A phenylalanine near the start of the plasmid maintenance system killer protein offered a binder two things at once: a strand backbone to pair with and an aromatic ring to lean against. This protein was the target, and the binder was a nanobody.

Target sequence: MQLKFVTNYLYLLFTDPYFQDKQIGIKATGAYRLIVNYLLSVHRISDLYQASFLNLSQCNDGSGHYSITVNSKCNLIIQIENEQIVLHRLDLQDHQK

Starting nanobody: EVQLVESGGGLVQPGGSLTLSCAASGSDFSIIIMAWYRQAPGKKRELVAGIGSNGGTLYMDSVKGRFTISRDNAKNSVYLQMNSLRAEDTAVYYCAAVALIDPEVLEIKLYWGQGTLVTVSS

Computed backbone of the complex, before any changes:
């Protein structure tokens, strides 16, 4: 599967093992990298919809984008188009509940 | 187009060691990550280890301390040193390369080798 990164941040977070974002932390970074590796390995978009461990869900903001759970604090927002996946951003839940 | 040629698979006893090798060729693209995946019968293909061009590594938990990935950027080659092999390590091992196919839009693609069988059995 071909992937596009909307920002250099998302690209570096995947491609540079030494690139770190202290706000999301090491665990979220590792989970992000595993998810991106999985997305790369997908043969068909239809297989993506059947991968329940992603918790893939449609965003409720009218964008037509999808959300993937990275961890309890972090979601990856993607767009699916013509047999490729576009990685838009990480959404952080900065909650102290 | 990236082409990957794997070698080093075979039969080995439990506790033994094996080195897998992979060479990339025909690269019109920058190879940003090289990796090893494996697929056991009836299971999904899974990432085993990856290495970036700057030498940073990633390992799945079950192989940490037993497997070592290394890369020779001059030869466009990646190696997997597998030590303390167990029966559960039996799988077809695939070399993979992540190429930057369009740097203007940060587009990447994963290329696969043909696979090499590793069997760990007494």
């Amino acid at each position: 599967m071909q992937l596009k990164f909307v920002t250099n941040y998302l690209y570096l977070l995947f491609t540079d093992p030494y690139f770190q974002d202290k706000q999301i932390g090491i665990k979220a970074t590792g989970a992000y990298r595993l998810i991106v590796n999985y997305l790369l390995s997908v043969h068909r978009i239809s297989d993506l919809y059947q991968a329940s461990f992603l918790n893939l869900s449609q965003c409720n903001d009218g964008s037509g984008h999808y959300s993937i759970t990275v961890n309890s604090k972090c979601n990856l927002i993607i767009q699916i188009e013509n047999e490729q996946i576009v990685l838009h951003r990480l959404d952080l839940q900065d909650h102290q509940k | 187009e990236v082409q990957l040629v794997e070698s080093g698979g075979g039969l080995v006893q439990p506790g033994g060691s094996l080195t897998l090798s992979c060479a990339a060729s025909g690269s019109d693209f920058s190879i940003i990550i090289m990796a090893w995946y494996r697929q056991a019968p009836g299971k999904k293909r899974e990432l085993v280890a990856g290495i970036g061009s700057n030498g940073g590594t990633l390992y799945m938990d079950s192989v940490k301390g037993r497997f070592t990935i290394s890369r020779d950027n001059a030869k466009n080659s990646v190696y997997l040193q597998m030590n303390s092999l167990r029966a559960e390590d039996t799988a077809v091992y695939y070399c993979a390369a992540v190429a930057l196919i369009d740097p203007e839009v940060l587009e990447i693609k994963l290329y696969w080798g043909q696979g090499t069988l590793v069997t760990v059995s007494s």

Every structure and binding change here came from a computer's prediction of each variant's interface, and none was measured.

At the start, Leu106 and Ile108 in the binder's CDR3 loop made backbone hydrogen bonds with that phenylalanine, target Phe5, and with target Leu3. CDR1 lay against the target's helical Tyr11, Phe14 and Thr15, while CDR2 reached its loop from Asp16 to Tyr18. Each design was made by editing the template, the best nanobody so far.

## Design 1: position 106

Changing leucine 106 to valine in CDR3 was predicted to be severely detrimental. The leucine had paired with the backbone of target Phe5 and nestled against Phe5, Asn8 and Tyr11. The variant could not be placed reliably, so it was only an inference that the shorter valine failed to span this surface.

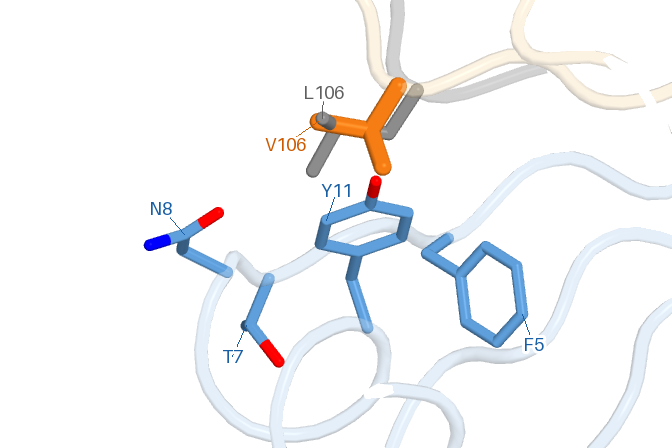
Leucine 106 to valine, with the old side chain gray, the new one orange, and target Phe5, Thr7, Asn8 and Tyr11 blue. Throughout, dashed lines are the polar contacts of just the one model drawn; the text goes by what most predictions agree on, which may be fewer bonds.

## Design 2: position 105

The CDR3 edit of valine 105 to glutamate was flagged as a predicted affinity gain, and this design became the template. Valine had merely rested against target Lys4, whereas glutamate formed a salt bridge with it, the likely source of the gain. Nearby, target Gln2 gained a hydrogen bond from binder Glu107 and lost contact with binder Lys109.

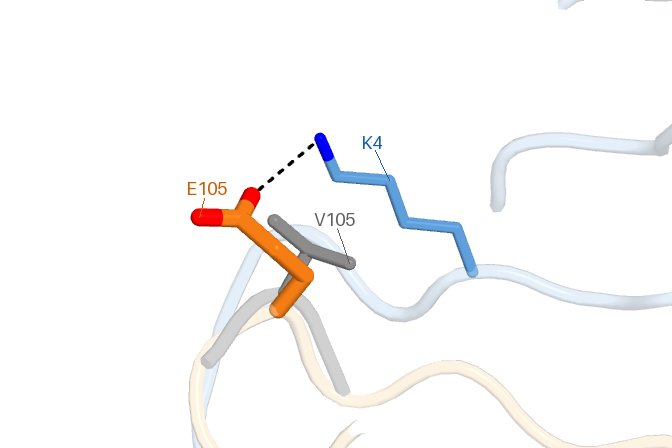
Valine 105 to glutamate, beside target Lys4.

## Design 3: position 56

For glycine 56 to valine in CDR2, the computed call was no real difference, and the template stayed. Glycine had only grazed target Pro17, while valine lay against both Pro17 and Tyr18. Covering more of this loop apparently earned little.

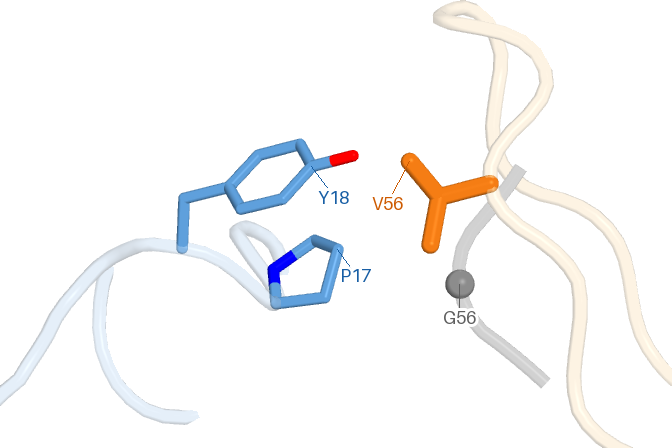
Glycine 56 to valine, with target Pro17 and Tyr18.

## Design 4: position 110

With leucine 110 changed to aspartate in CDR3, predicted binding came out far weaker than the template's. Leucine had sat against target Leu40, and the variant had no dependable bound structure. A short, charged side chain probably could neither cover that hydrophobic partner nor stay well hydrated beside it.

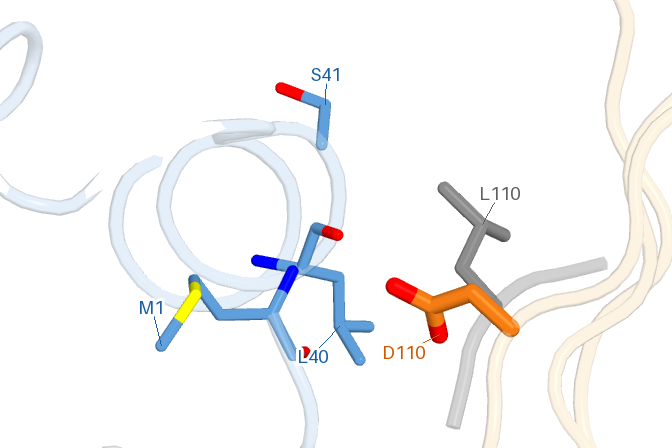
Leucine 110 to aspartate, overlaid on the earlier design's pose, with target Met1, Leu40 and Ser41.

## Design 5: positions 58 and 110

Leucine 58 to arginine in CDR2, with leucine 110 to arginine in CDR3, was predicted to be beneficial, and both edits entered the template. Binder Arg110 kept the contact with target Leu40 and added a hydrogen bond to the backbone of target Asn37. Unlike aspartate, arginine carries its charge on a long hydrocarbon stem. Position 58 traded contact with target Leu34 for a like charge near target Arg33, so Arg110 seemed the likelier contributor, though neither edit was tested alone.

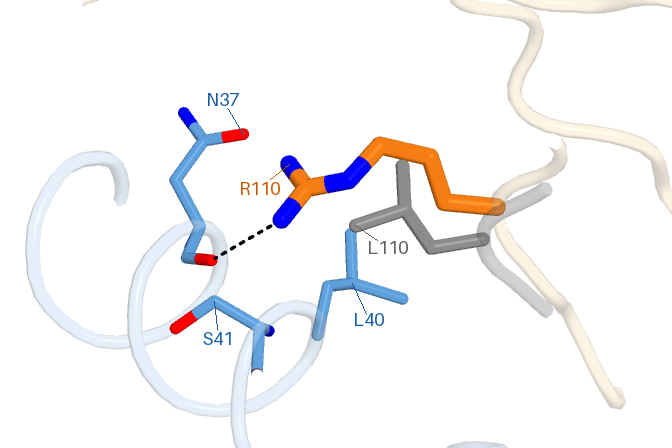
Leucine 110 to arginine, with target Asn37, Leu40 and Ser41.

## Design 6: positions 100 and 108

Two CDR3 edits, leucine 100 to lysine and isoleucine 108 to leucine, signalled a predicted affinity loss and were dropped. Lysine only brushed target Tyr11, whose ring the leucine had covered. Binder Leu108 kept its backbone bond and its contacts with target Phe5 and Phe14, but its packing moved from Leu3 and Leu40 to Tyr11. Either change in hydrophobic fit could have been responsible.

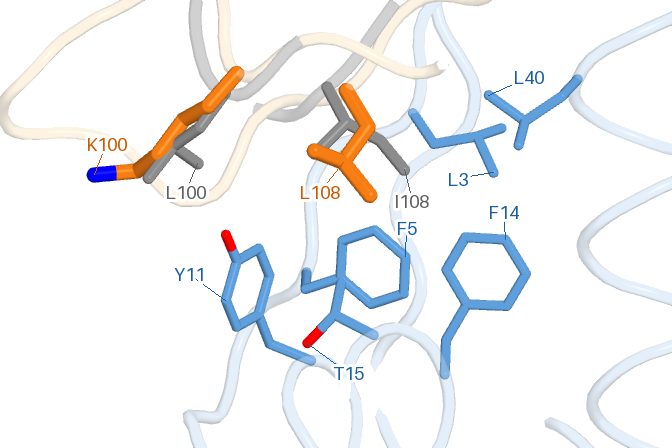
Isoleucine 108 to leucine and leucine 100 to lysine, with target Leu3, Phe5, Tyr11, Phe14, Thr15 and Leu40.

## Design 7: positions 32 and 54

For isoleucine 32 to glycine in CDR1 and asparagine 54 to isoleucine in CDR2, the computed call was far worse than the template. Glycine gave up most of the contact with target Tyr11 and Thr15. Binder Ile54 lost the hydrogen bond to target Asp16 and the contact with Tyr18, instead setting a nonpolar group against the aspartate. Both changes looked costly, and their shares could not be separated.

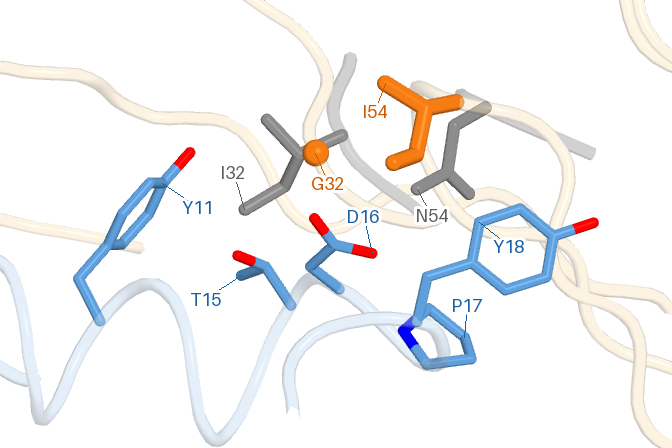
Asparagine 54 to isoleucine and isoleucine 32 to glycine, with target Tyr11, Thr15, Asp16, Pro17 and Tyr18.

## Design 8: positions 32 and 56

With isoleucine 32 changed to leucine and glycine 56 to tyrosine, modelled binding came out weaker than the template's. Binder Leu32 no longer held steadily to target Tyr11 or Thr15, a reminder that side chains of equal size can differ in fit. The new tyrosine met target Pro17, while binder Asn54 lost its hydrogen bond to target Asp16.

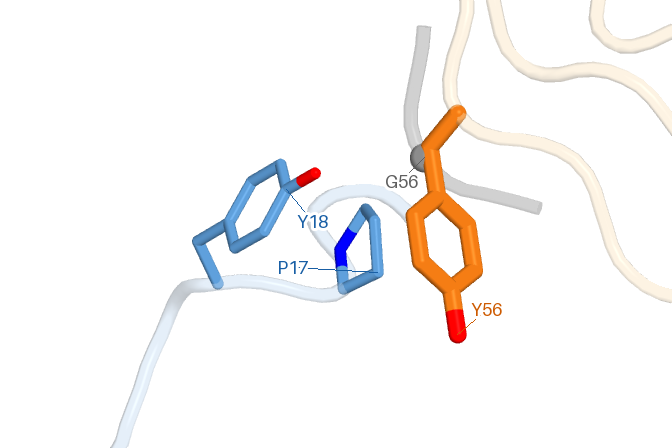
Glycine 56 to tyrosine, with target Pro17 and Tyr18.

## Design 9: positions 100 and 107

Leucine 100 to tryptophan and glutamate 107 to tryptophan, both in CDR3, were together predicted to be severely detrimental. Binder Trp100 still met target Tyr11. Binder Trp107 lost the hydrogen bond to target Gln2 but spread across Gln2, Leu3, Lys4, Gln84 and Val86. Meanwhile binder Leu106 came away from target Tyr11, suggesting that the bulky rings disturbed the loop's seating.

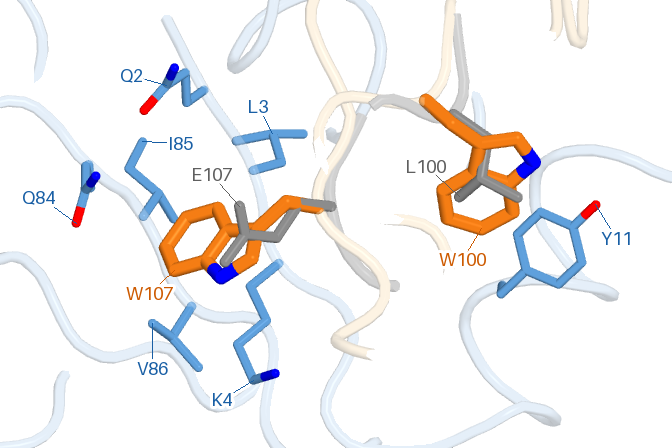
Glutamate 107 and leucine 100 each changed to tryptophan, with target Gln2, Leu3, Lys4, Tyr11, Gln84 and Val86.

## Design 10: positions 54 and 98

Asparagine 54 to tryptophan in CDR2, with valine 98 to proline in CDR3, was flagged as a large predicted affinity loss. The asparagine had bonded to target Asp16 and touched Tyr18, while the valine had only skimmed target Leu40. No trustworthy complex emerged to explain the loss, though tryptophan's bulk or proline's restricted backbone could have contributed.

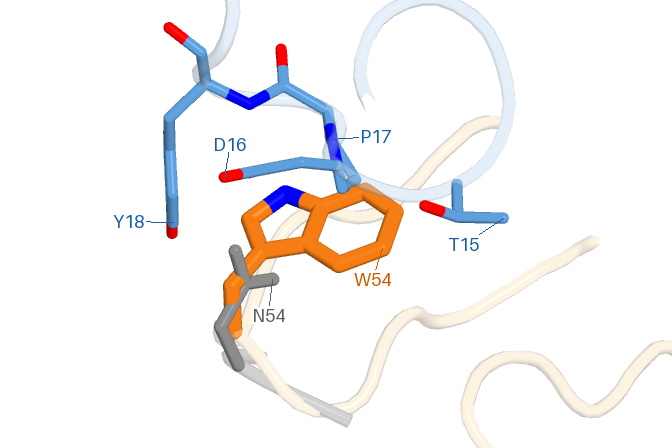
Asparagine 54 to tryptophan, overlaid on the earlier design's pose, with target Thr15, Asp16, Pro17 and Tyr18.

## Design 11: positions 56 and 110

For glycine 56 to asparagine and arginine 110 back to leucine, the computed call was about even, so the template kept Gly56 and Arg110. Leucine gave up the bond to target Asn37 but covered Leu40 and Ser41, and the new asparagine met target Pro17. Binder Asn54 lost its contacts with target Asp16 and Tyr18, so these were apparently dispensable in this setting.

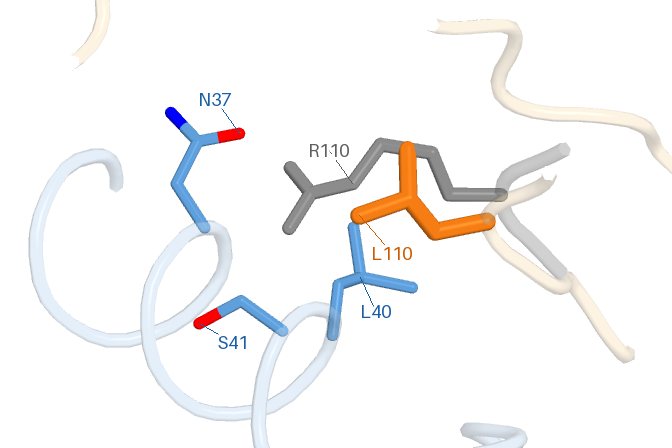
Arginine 110 to leucine, with target Asn37, Leu40 and Ser41.

## Design 12: positions 56 and 108

With glycine 56 changed to isoleucine and isoleucine 108 to phenylalanine, predicted binding came out far weaker than the template's. Binder Ile108 had fitted among target Leu3, Phe5, Phe14 and Leu40, and the variant found no reliable placement. Since valine had been tolerated at 56, crowding by the ring at 108 was the more plausible cause, although this pair could not establish it.

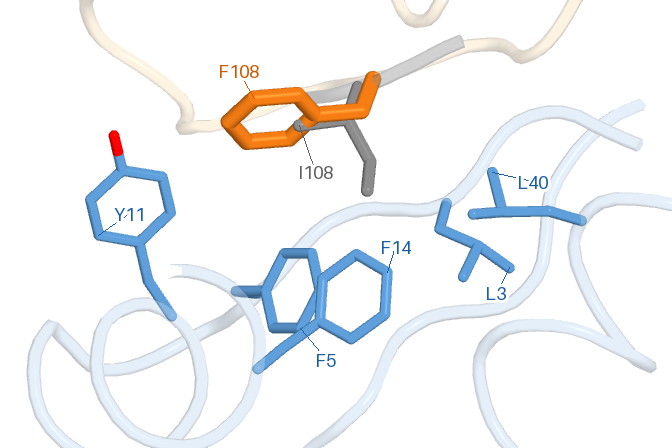
Isoleucine 108 to phenylalanine, with target Leu3, Phe5, Tyr11, Phe14 and Leu40.

## Design 13: positions 56 and 107

Glycine 56 to leucine, with glutamate 107 to arginine, was predicted to be inconsequential and was not kept. The leucine lay over target Pro17 and Tyr18, while binder Asn54 again let go of that loop. The arginine stayed against target Gln2 but hydrogen-bonded to Gln84 instead. This charge reversal suggested that position 107 did not need an acid.

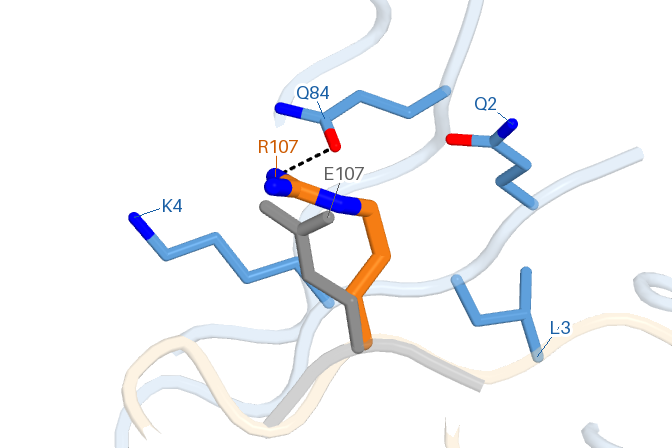
Glutamate 107 to arginine, with target Gln2, Leu3, Lys4 and Gln84.

## Design 14: positions 58 and 107

Arginine 58 to isoleucine and glutamate 107 to methionine signalled little change in predicted affinity, and the template stood. The isoleucine removed the like charge near target Arg33 but scarcely reached target Pro17. Methionine lay along target Gln2 and Lys4 without glutamate's hydrogen bond. These effects may have been small or may have cancelled.

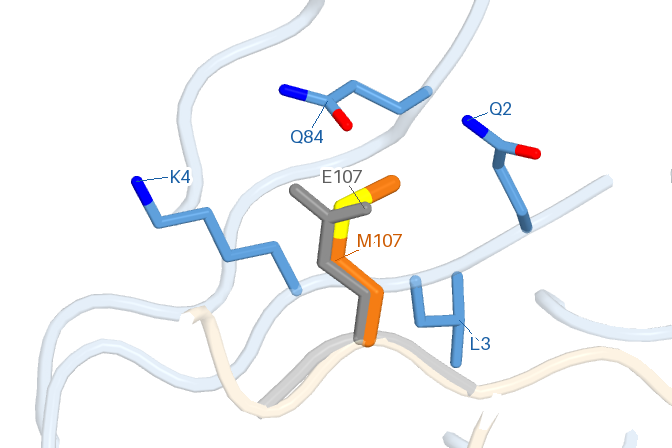
Glutamate 107 to methionine, with target Gln2, Leu3, Lys4 and Gln84.

## Design 15: position 108

For isoleucine 108 to tyrosine alone, the computed call was far worse than the template. Isoleucine had combined a backbone bond to target Leu3 with a seat among Leu3, Phe5, Phe14 and Leu40. Tyrosine yielded no convincing bound arrangement, probably because that hydrophobic pocket could not accommodate a large ring with a polar tip.

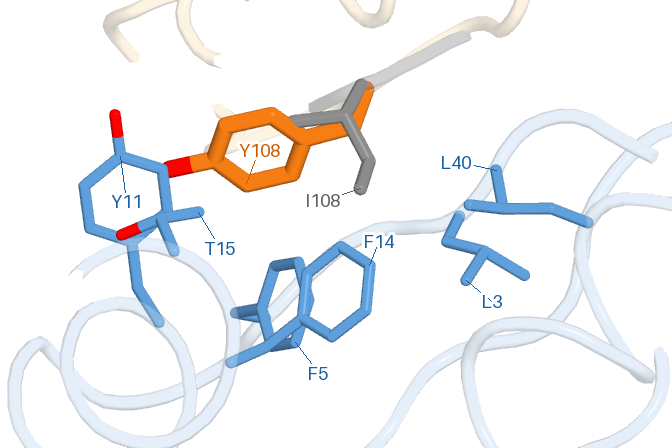
Isoleucine 108 to tyrosine, overlaid on the earlier design's pose, with target Leu3, Phe5, Tyr11, Phe14, Thr15 and Leu40.

## Design 16: positions 32 and 107

With isoleucine 32 changed to valine and glutamate 107 to isoleucine, predicted binding came out stronger, and both edits joined the template. Binder Val32 kept contact with target Thr15 but not Tyr11. Binder Ile107 rested on target Gln2 and Lys4 without the former hydrogen bond, and binder Leu106 lost touch with target Asn8. These contacts did not explain the gain. Isoleucine's preference for strand conformations may have helped, but neither edit was isolated.

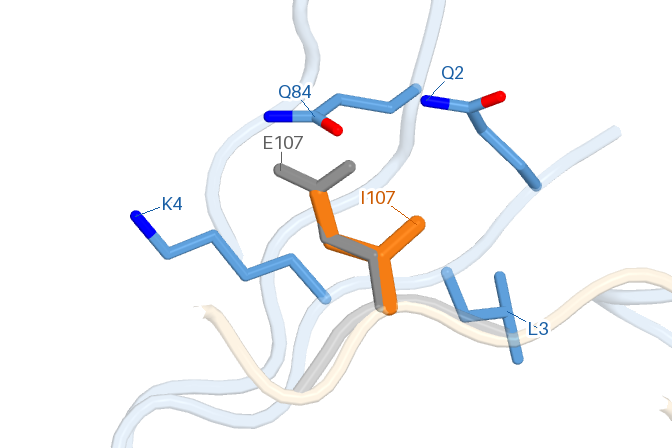
Glutamate 107 to isoleucine, with target Gln2, Leu3, Lys4 and Gln84.

## Design 17: position 108

Changing isoleucine 108 to valine was predicted to be of little consequence, and isoleucine stayed. Valine preserved the backbone bond to target Leu3 and the contact with Phe5, but no longer reached Phe14 or Leu40. The pocket seemed to forgive underfilling more readily than overfilling.

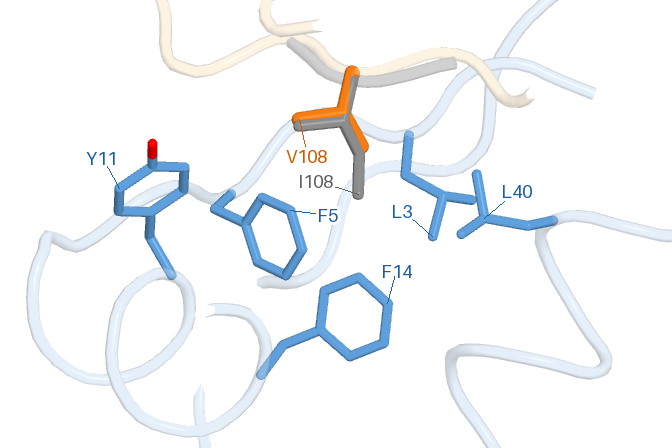
Isoleucine 108 to valine, with target Leu3, Phe5, Tyr11, Phe14 and Leu40.

## What the predictions favored

Design 16 was the best overall, with a confidently modelled interface and far better predicted binding than the start. It carried isoleucine 32 to valine, leucine 58 to arginine, valine 105 to glutamate, glutamate 107 to isoleucine and leucine 110 to arginine.

Final nanobody: EVQLVESGGGLVQPGGSLTLSCAASGSDFSIVIMAWYRQAPGKKRELVAGIGSNGGTRYMDSVKGRFTISRDNAKNSVYLQMNSLRAEDTAVYYCAAVALIDPEELIIKRYWGQGTLVTVSS

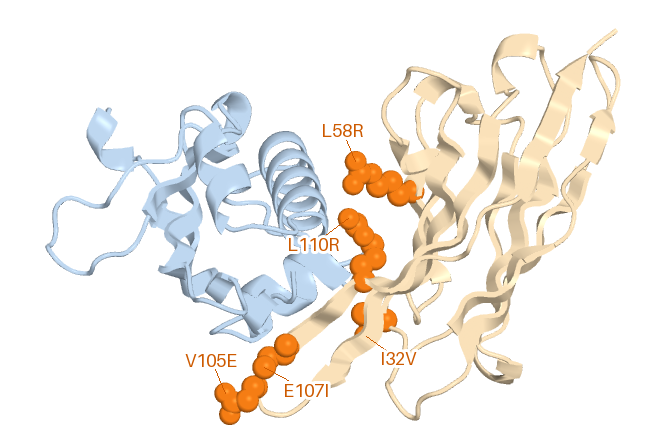
The final complex, with the target pale blue, the binder pale orange, and side chains that differ from the start as orange spheres.

The predictions favored a CDR3 paired with the target's strand at Leu3 and Phe5, anchored by leucine at binder position 106 and isoleucine or valine at 108. Around that core, they preferred glutamate at 105 to meet target Lys4, and arginine or leucine at 110 to cover target Leu40. The best design also had leucine at 100 against target Tyr11, a small branched side chain at 32 against target Thr15, and asparagine at 54 beside target Asp16, though these were only ever edited in pairs. Binder positions 56, 58 and 107 accepted more varied chemistry.

The clearest things to avoid were valine at 106, aspartate at 110 and an aromatic ring at 108. The paired edits also argued against tryptophans at 100 and 107, glycine or leucine at 32, and large hydrophobic residues at 54. In these predictions, a side chain's fit mattered more than how much of the target it touched.